A nanobody against chicken hematopoietic prostaglandin D synthase

The starting design is a nanobody of 120 residues that sets all three of its binding loops against hematopoietic prostaglandin D synthase from Gallus gallus. The structures and binding effects described here are computed, and only experiments could confirm them.

Target sequence: PNYKLTYFNLRGRAEICRYLFAYAGIKYEDHRLEGADWPKIKPTIPFGKVPILEVDGVIIHQSLAIARYLARESGLAGQTPVEQALADAIVDTIDDFMMLFPWAEKNQDVKEKAFNDILTNKAPELLKDLDTFLGDKKWFVGKSVTWADFYWDVCSTTLLSYKADLADKYPRLLALRDRVEALPAIAAWIQKRPKTAI

Starting binder sequence: QVQLVESGGGLVQPGGSLRLSCAASGFIFSISFMTWVRQAPGKGPEWIAVIHNNVVEDRTDSTKGRFTISRDNAKNTLYLQMTSLKPEDTALYYCAKAFLGDGEFEISYRGPGTQVTVSS

Co-folded model of the target and the binder:
């Protein structure tokens, strides 16, 4: 199929999709919008939000719906129905936490206070739970990498850009980041992707 | 009360170096996006780079590799190290606090700027 991913020139909500394309070796158009063009483009987008993925002209919206579709198409969603549910649960748990941040807040003082509070007072509980779930395993779920491991790396990259010492107490979670980023297709993607602050 | 105060500008010969500093107060510096922007006569503003802690997004191709944005969160200070300066780098350089709008960075506060003049 012809794949076209549309998002801003950011890692953001599209980066999990880009990891999946890179790892699976799937050819796609990485269409990166200019922010100045967004007001003109937004009315043409179903539900008015990006990312979207076009698959032979059919539009799929919602970043995690797109990512789950790509993970299933590429064998990265889990090997059994139970493993698939576990991978989904980890992704959903991480996303629930990421949604606590008021990304759309226009008042920057309110936004900064909320970000600082979440990073200081709420993140430790998530990290403890993820660390406990990971334990001594190589990957969150099963015997091979899944999109849950990718989502941890993608989201923690952003979290660490806000608070560099966030995961210092959780070396196994940091090691998982290293393990994901050492996968050859992922390492190559990280090297060539546009360098963006978020 | 946000305050941004730049220093370190001046007259320099082509090929020279300068280090600009920006003292910041009145906001949570460590979690903020910061940027250096330059304004030359007759040109629109040019964003040099955006920095979020140690993550840098270069924004102007002609300064990439020659100008390095950095920050010291303990001192609430933003820096721009400028090398291999050229006459076309002559501009008012100002430090700014940025935020992410709908897919694009915007400035919420800026300083008065410091003049950099590159001339023989």
């Amino acid at each position: 199929p012809n794949y076209k991913l549309t998002y801003f020139n950011l890692r953001g909500r599209a980066e999990i999709c880009r990891y999946l394309f890179a790892y699976a070796g799937i050819k796609y158009e990485d269409h990166r919008l200019e922010g100045a063009d967004w007001p003109k483009i937004k009315p043409t987008i179903p539900f008015g939000k990006v990312p979207i993925l076009e698959v032979d002209g059919v539009i799929i919206h919602q970043s995690l719906a797109i990512a789950r579709y790509l993970a299933r198409e590429s064998g990265l969603a889990g090997q059994t129905p139970v493993e698939q549910a576990l991978a989904d649960a980890i992704v959903d748990t991480i996303d629930d936490f990421m949604m606590l941040f008021p990304w759309a807040e226009k008042n920057q003082d309110v936004k900064e206070k909320a970000f600082n509070d979440i990073l200081t007072n709420k993140a430790p509980e998530l990290l403890k739970d993820l660390d406990t779930f990971l334990g001594d395993k190589k990957w969150f779920v099963g015997k091979s990498v899944t999109w849950a491991d990718f989502y941890w790396d993608v989201c923690s990259t952003t979290l660490l850009s806000y608070k560099a010492d966030l995961a210092d107490k959780y070396p196994r979670l940091l090691a998982l980041r290293d393990r994901v980023e050492a996968l050859p297709a992922i390492a190559a993607w990280i090297q060539k992707r546009p360098k963006t602050a978020i | 009360q946000v305050q941004l105060v730049e220093s370190g500008g001046g007259l320099v010969q082509p090929g020279g170096s300068l280090r600009l500093s920006c003292a910041a107060s009145g906001f949570i510096f460590s979690i903020s996006f910061m940027t250096w922007v330059r304004q030359a006569p007759g040109k629109g503003p040019e964003w040099i780079a955006v920095i979020h802690n140690n993550v840098v997004e270069d924004r102007t191709d002609s300064t990439k590799g020659r100008f390095t944005i950095s920050r010291d969160n303990a001192k609430n200070t933003l820096y721009l190290q400028m090398t291999s300066l050229k006459p076309e780098d002559t501009a008012l350089y100002y430090c700014a606090k940025a935020f992410l709008g709908d897919g694009e960075f915007e400035i919420s506060y800026r300083g008065p700027g410091t003049q950099v003049t590159v001339s023989s």

Numbering runs sequentially along each chain, not by an antibody scheme. In CDR1, Ile28, Ile31 and Ser32 gather around Glu112 on a target helix, while Phe33 lies on Ala197 and Ile198 in the target's tail. In CDR2, His52 and Asn53 meet target Ser161, and Val55 and Glu57 rest on the tail. In CDR3, Lys97, Phe99 and Leu100 reach target Glu112, Gln108 and Leu10 respectively, and Asp102 and Glu104 face the target stretch from Glu34 to Trp38. This design is the initial running best.

The first variant has tyrosine in place of Val55, which touches target Ala197. It probably binds about as strongly as the start, and the swap is not kept. The ring reaches target Thr196 as well, but binder Glu57 loses its contact there, so gains and losses may cancel.

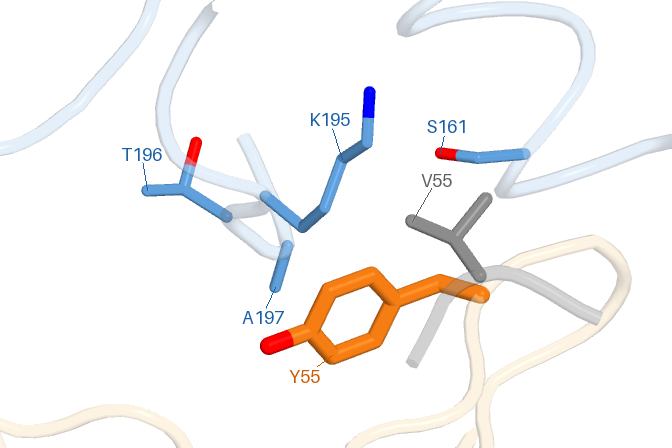
Tyrosine in place of Val55, with the old side chain in gray, the new one in orange, and target Ser161, Lys195, Thr196 and Ala197 in blue. Only one of the repeated predictions is pictured each time, with dashes for its possible hydrogen bonds; the text follows the consensus of the predictions, so the two can differ.

Next comes leucine in place of Ile31, which lies against target Glu112. This form is predicted to grip the target far less tightly and is set aside. It has no reliable modelled position, so contacts cannot explain why moving a methyl branch costs so much.

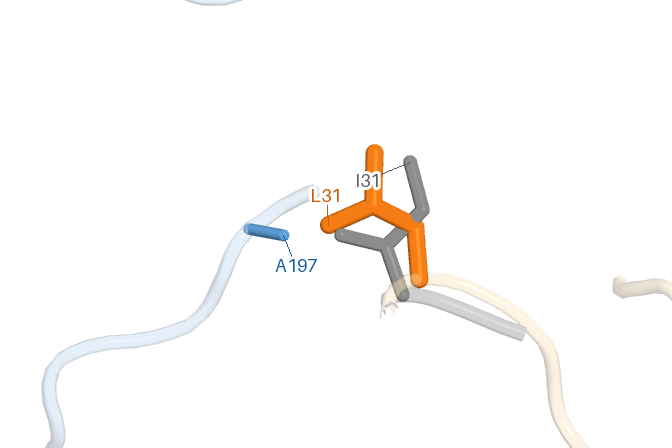
Leucine in place of Ile31 with target Ala197, the old binder laid onto the new pose.

Serine in place of Asn53 shortens a side chain that rests on target Ser161. Computed affinity falls sharply, and asparagine stays. The binder's placement becomes uncertain; serine may be too short to supply the same contact.

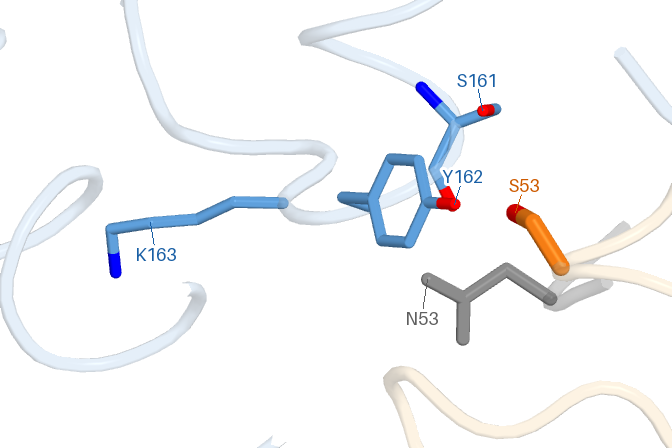
Serine in place of Asn53, beside target Ser161, Tyr162 and Lys163.

Another variant has tyrosine in place of Asn53, aspartate in place of Lys97 and tyrosine in place of Phe105. The old residues respectively touch target Ser161, form a salt bridge with Glu112 and lie on Ala197. The variant is expected to bind far less strongly, finds no convincing fit and is dropped. Aspartate would face the glutamate with a like charge, a plausible cost, though the swaps cannot be separated.

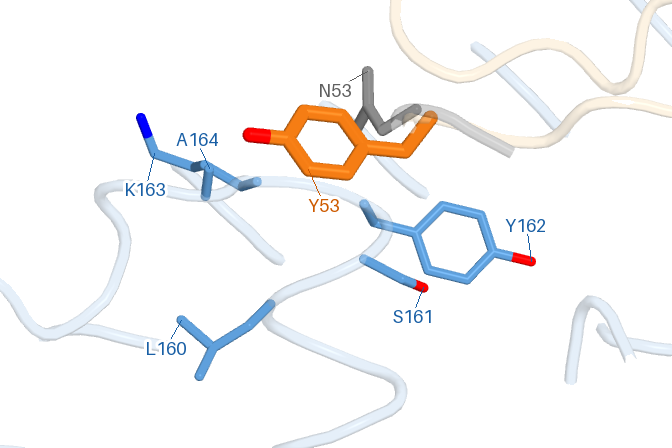
Tyrosine in place of Asn53, with target Leu160 through Ala164.

Threonine in place of Ile28, aspartate in place of His52 and tryptophan in place of Phe99 alter every loop. Ile28 touches target Glu112 and Asn116, His52 hydrogen bonds to Ser161 and leans on Tyr162, and Phe99 meets Gln108. The predicted grip is much looser, and none is kept. With no dependable picture of the complex, no single swap can be blamed.

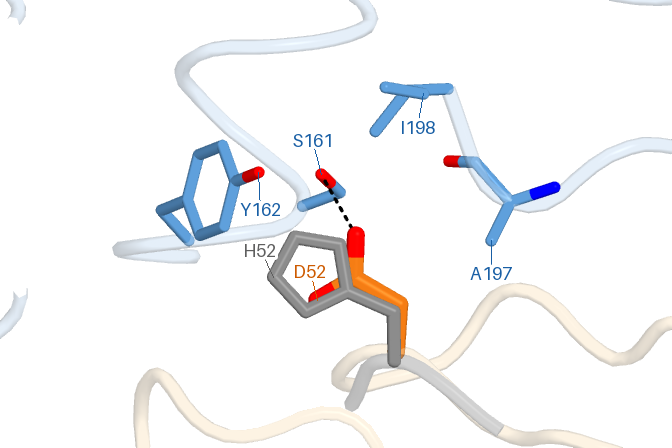
Aspartate in place of His52, among target Ser161, Tyr162, Ala197 and Ile198.

Tryptophan in place of both Val55 and Phe105, with tyrosine in place of Glu57, enlarges residues that all touch target Ala197. Predicted affinity goes down, and the start remains the running best. Trp55 shifts to target Arg11, Thr157 and Ser161, Tyr57 bonds to the backbone of Thr196 instead of Ala197, and Trp105 stays on Ala197. Binder Leu100 leaves target Leu10, which suggests that the combined bulk disturbs the fit elsewhere.

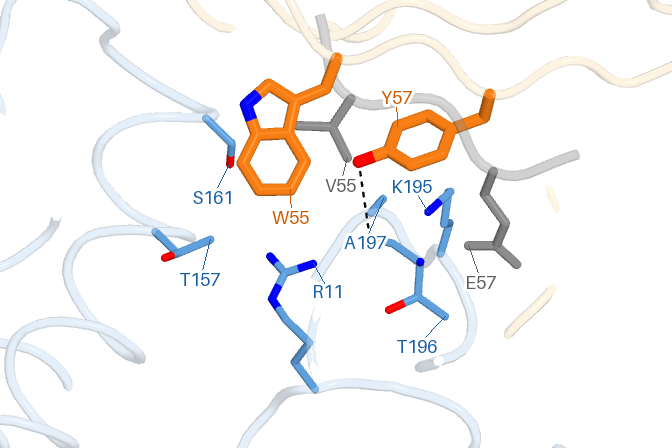
Tyrosine in place of Glu57 and tryptophan in place of Val55, with target Arg11, Thr157, Ser161 and Lys195 through Ala197.

Histidine in place of Phe27 comes with tyrosine in place of Val50 and methionine in place of Val55. Phe27 only grazes target Glu112, and Val50 grazes Ala197, on which Val55 rests. This variant is predicted to bind much less strongly and is discarded. Its position is unresolved, but since Phe27 and Val50 hardly meet the target, their swaps may act through the nanobody's own shape.

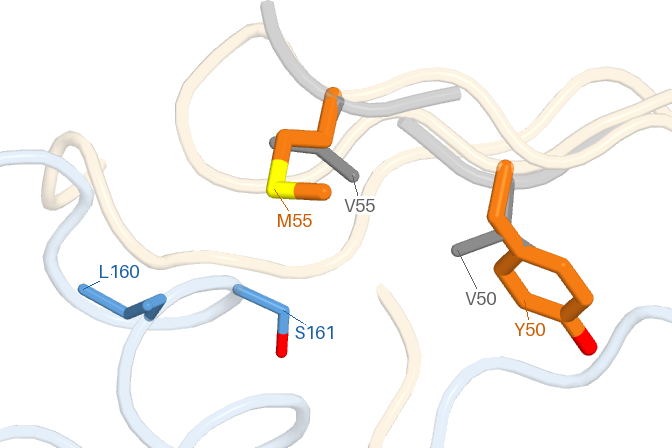
Methionine in place of Val55 and tyrosine in place of Val50, with target Leu160 and Ser161 and the old binder laid onto the new pose.

Glycine in place of Val55 removes the side chain that meets target Ala197. This form is modelled as holding far less tightly and is not kept. No trustworthy arrangement emerges; lost packing and a more flexible CDR2 are both possible causes.

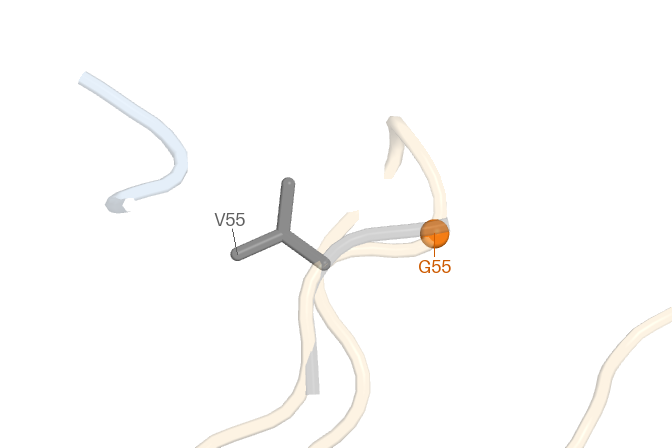
Glycine in place of Val55, the old binder laid onto the new pose, with no target residue near enough to draw.

Leucine in place of Glu57 changes a residue that lies along target Thr196 and Ala197 and hydrogen bonds to the latter's backbone. Computed affinity drops steeply, so glutamate stays. The binder has no clear seat, perhaps because a leucine side chain cannot make that bond.

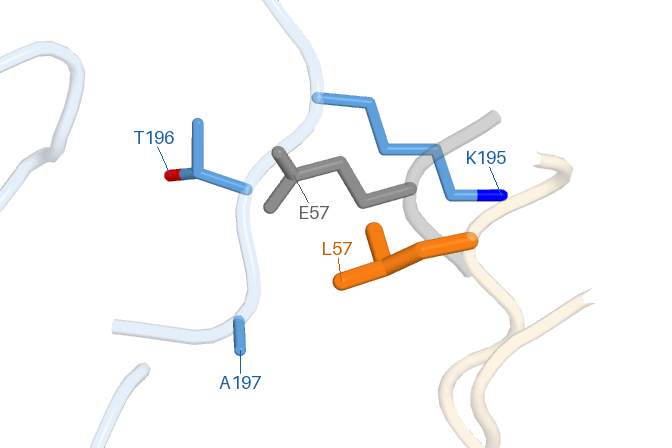
Leucine in place of Glu57, beside target Lys195, Thr196 and Ala197.

Phenylalanine in place of Glu104 changes a CDR3 residue that touches target Gly35 and sits near Glu34. The variant is predicted to bind far more strongly and becomes the running best. The ring settles against target Phe8, Leu33, Glu34, Gly35 and Trp38. Binder Asp102 leaves Trp38, and binder Glu57 gains contact with target Lys195. The swap likely both removes repulsion between two glutamates and covers a patch rich in aromatic and aliphatic surface.

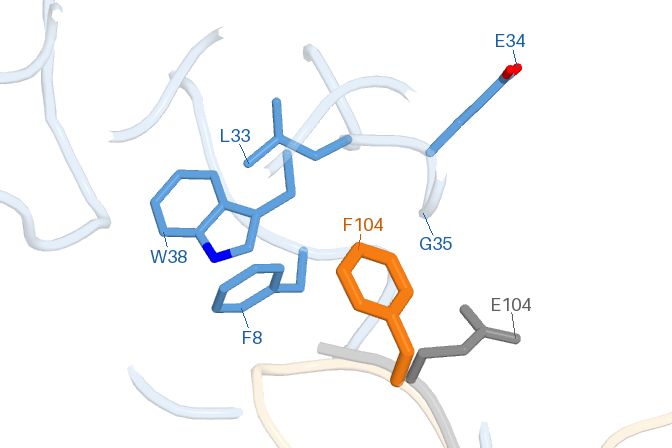
Phenylalanine in place of Glu104, with target Phe8, Leu33, Glu34, Gly35 and Trp38.

On this background, leucine in place of Ile31 is tried again, the isoleucine now touching target Glu112 and Tyr162. This form is expected to grip about as tightly, and Ile31 stays. Leucine adds target Phe115 and Asn116, while binder Ile28 gives up Asn116. The same swap was very costly earlier, so Phe104 may anchor the binder well enough to absorb it.

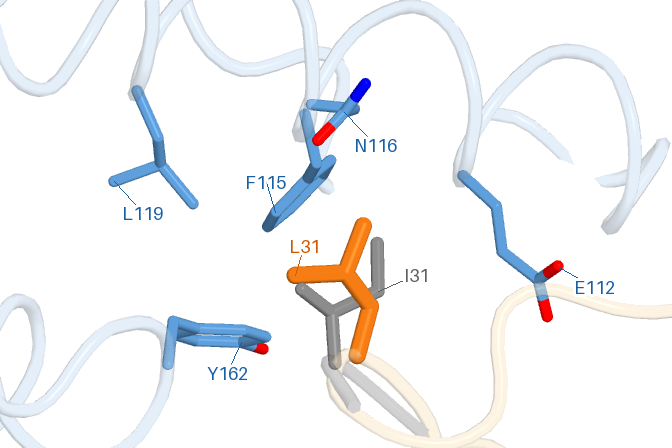
Leucine in place of Ile31, with target Glu112, Phe115, Asn116, Leu119 and Tyr162.

The next variant has threonine in place of Ile28, phenylalanine in place of Val55 and proline in place of Val56. Ile28 lies on target Glu112 and Asn116, Val55 lies on Ala197, and Val56 brushes Lys195. Predicted affinity rises slightly, and all three enter the running best. Phe55 keeps Ala197 while reaching target Arg11, Thr157 and Ser161, whereas Thr28 and Pro56 make only glancing contact. The ring's wider reach or a stiffer loop may help, but no swap is isolated.

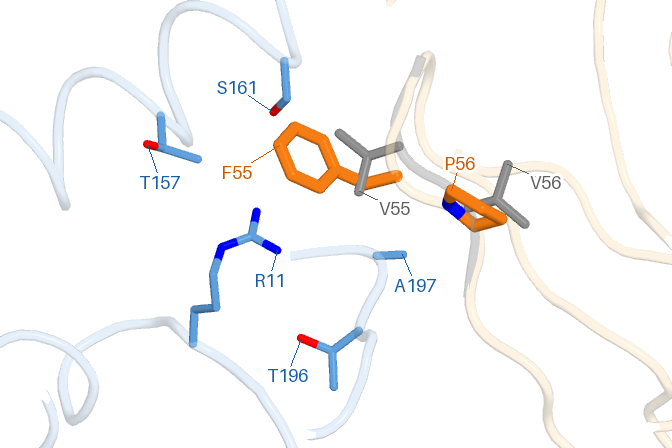
Phenylalanine in place of Val55 and proline in place of Val56, with target Arg11, Thr157, Ser161, Thr196 and Ala197.

Glutamine in place of His52 is joined by threonine in place of Phe99 and methionine in place of Gly103. His52 meets target Ser161, Tyr162 and Ala197, Phe99 meets Gln108, and Gly103 skims Phe8 and Leu10. The variant is predicted to bind far less strongly and is dropped. It cannot be placed with confidence; one possibility among several is that position 103 lacks room for a side chain.

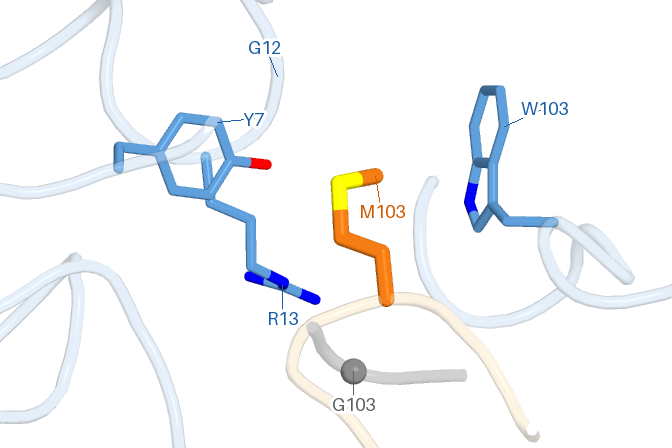
Methionine in place of binder Gly103, with the target's Tyr7, Gly12, Arg13 and Trp103, the old binder laid onto the new pose.

Tryptophan in place of both Glu57 and Gly103 comes with glutamate in place of Asp58. Glu57 runs along target Lys195 to Ala197, Asp58 just reaches Lys195, and Gly103 skims Phe8 and Leu10. The modelled grip is much weaker, and the running best is unchanged. The pose is doubtful, though the loss fits the earlier cost of replacing Glu57 as well as crowding at 103.

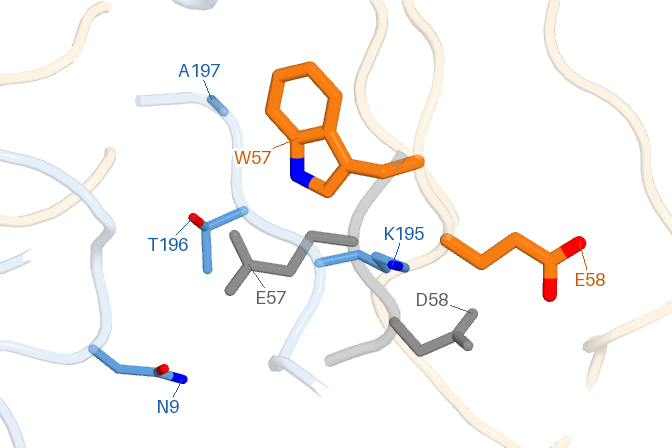
Tryptophan in place of Glu57 and glutamate in place of Asp58, with target Asn9 and Lys195 through Ala197.

Glutamine in place of both Phe55 and Phe99, with tryptophan in place of Phe104, changes the rings that sit by target Arg11, Gln108 and Trp38 respectively. Computed affinity falls a long way, and the phenylalanines stay. The glutamines hydrogen bond to Arg11 and Gln108, but Gln55 loses target Thr157 and Ser161, and Trp104 retains only Gly35 and Trp38. New hydrogen bonds apparently do not repay the lost packing.

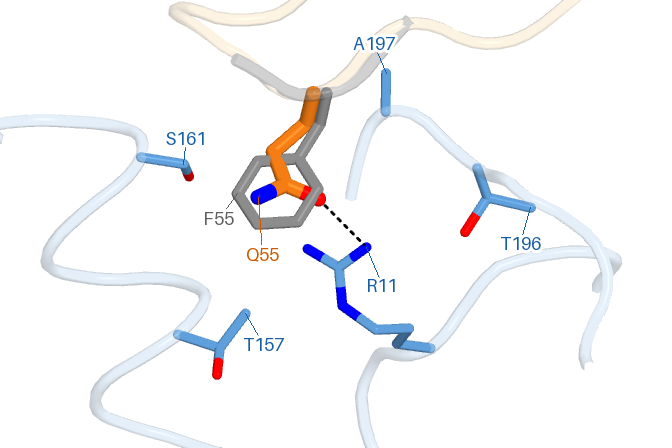
Glutamine in place of Phe55, with target Arg11, Thr157, Ser161, Thr196 and Ala197.

Leucine in place of His52 replaces a ring that hydrogen bonds to target Ser161 and touches Tyr162 and Ala197. This variant is predicted to bind slightly more strongly and becomes the running best. Leucine lies against Ser161 and Tyr162 without the bond, suggesting that nonpolar packing serves this site at least as well.

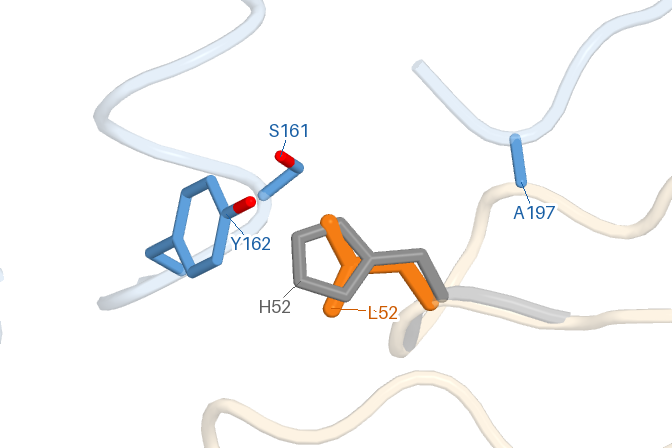
Leucine in place of His52, beside target Ser161, Tyr162 and Ala197.

Tryptophan in place of Pro56 enlarges a residue that lightly touches target Lys195 and Thr196. This form is expected to grip less tightly, and proline stays. The indole rests on Lys195, but binder Glu57 loses packing on Lys195 and Ala197, and Phe55 leaves target Arg11. The new contact seems to come at its neighbours' expense.

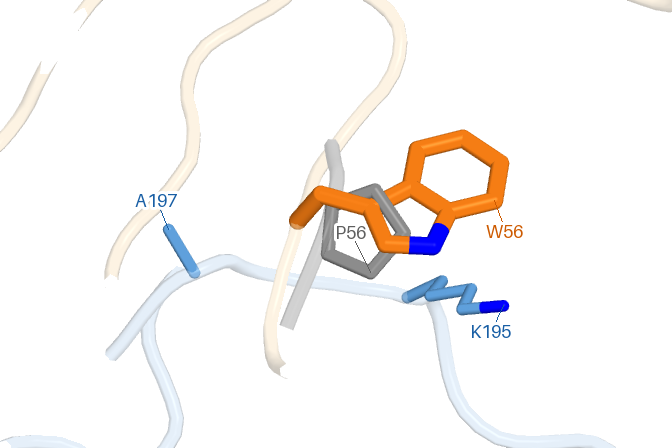
Tryptophan in place of Pro56, with target Lys195 and Ala197.

The best design overall carries Thr28, Leu52, Phe55, Pro56 and Phe104. It is predicted to bind far more strongly than the start, with a confidently modelled interface.

Final binder sequence: QVQLVESGGGLVQPGGSLRLSCAASGFTFSISFMTWVRQAPGKGPEWIAVILNNFPEDRTDSTKGRFTISRDNAKNTLYLQMTSLKPEDTALYYCAKAFLGDGFFEISYRGPGTQVTVSS

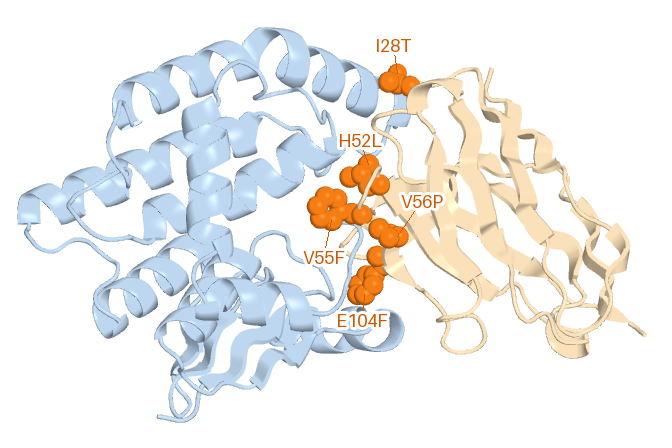
The whole final complex, with the target in pale blue, the binder in pale orange and the side chains that differ from the start as orange spheres.

Against this target, the predictions most clearly favor phenylalanine at binder position 104, covering the patch around target Phe8, Leu33 and Trp38. More modestly, they favor leucine at 52 against target Tyr162, and phenylalanine at 55 together with Thr28 and Pro56. They also favor keeping Asn53 and Glu57, which in the final model hydrogen bond to the target backbone at Ser161 and Ala197. The Lys97 salt bridge and the nonpolar contacts of Ile31, Phe33, Phe99 and Leu100 complete the interface, although of these only position 31 is tested alone. The predictions argue against an acid at 104 beside target Glu34, glycine at 55, tryptophan at 56 and, less certainly, bulk at 103 or trading aromatic packing for hydrogen bonds.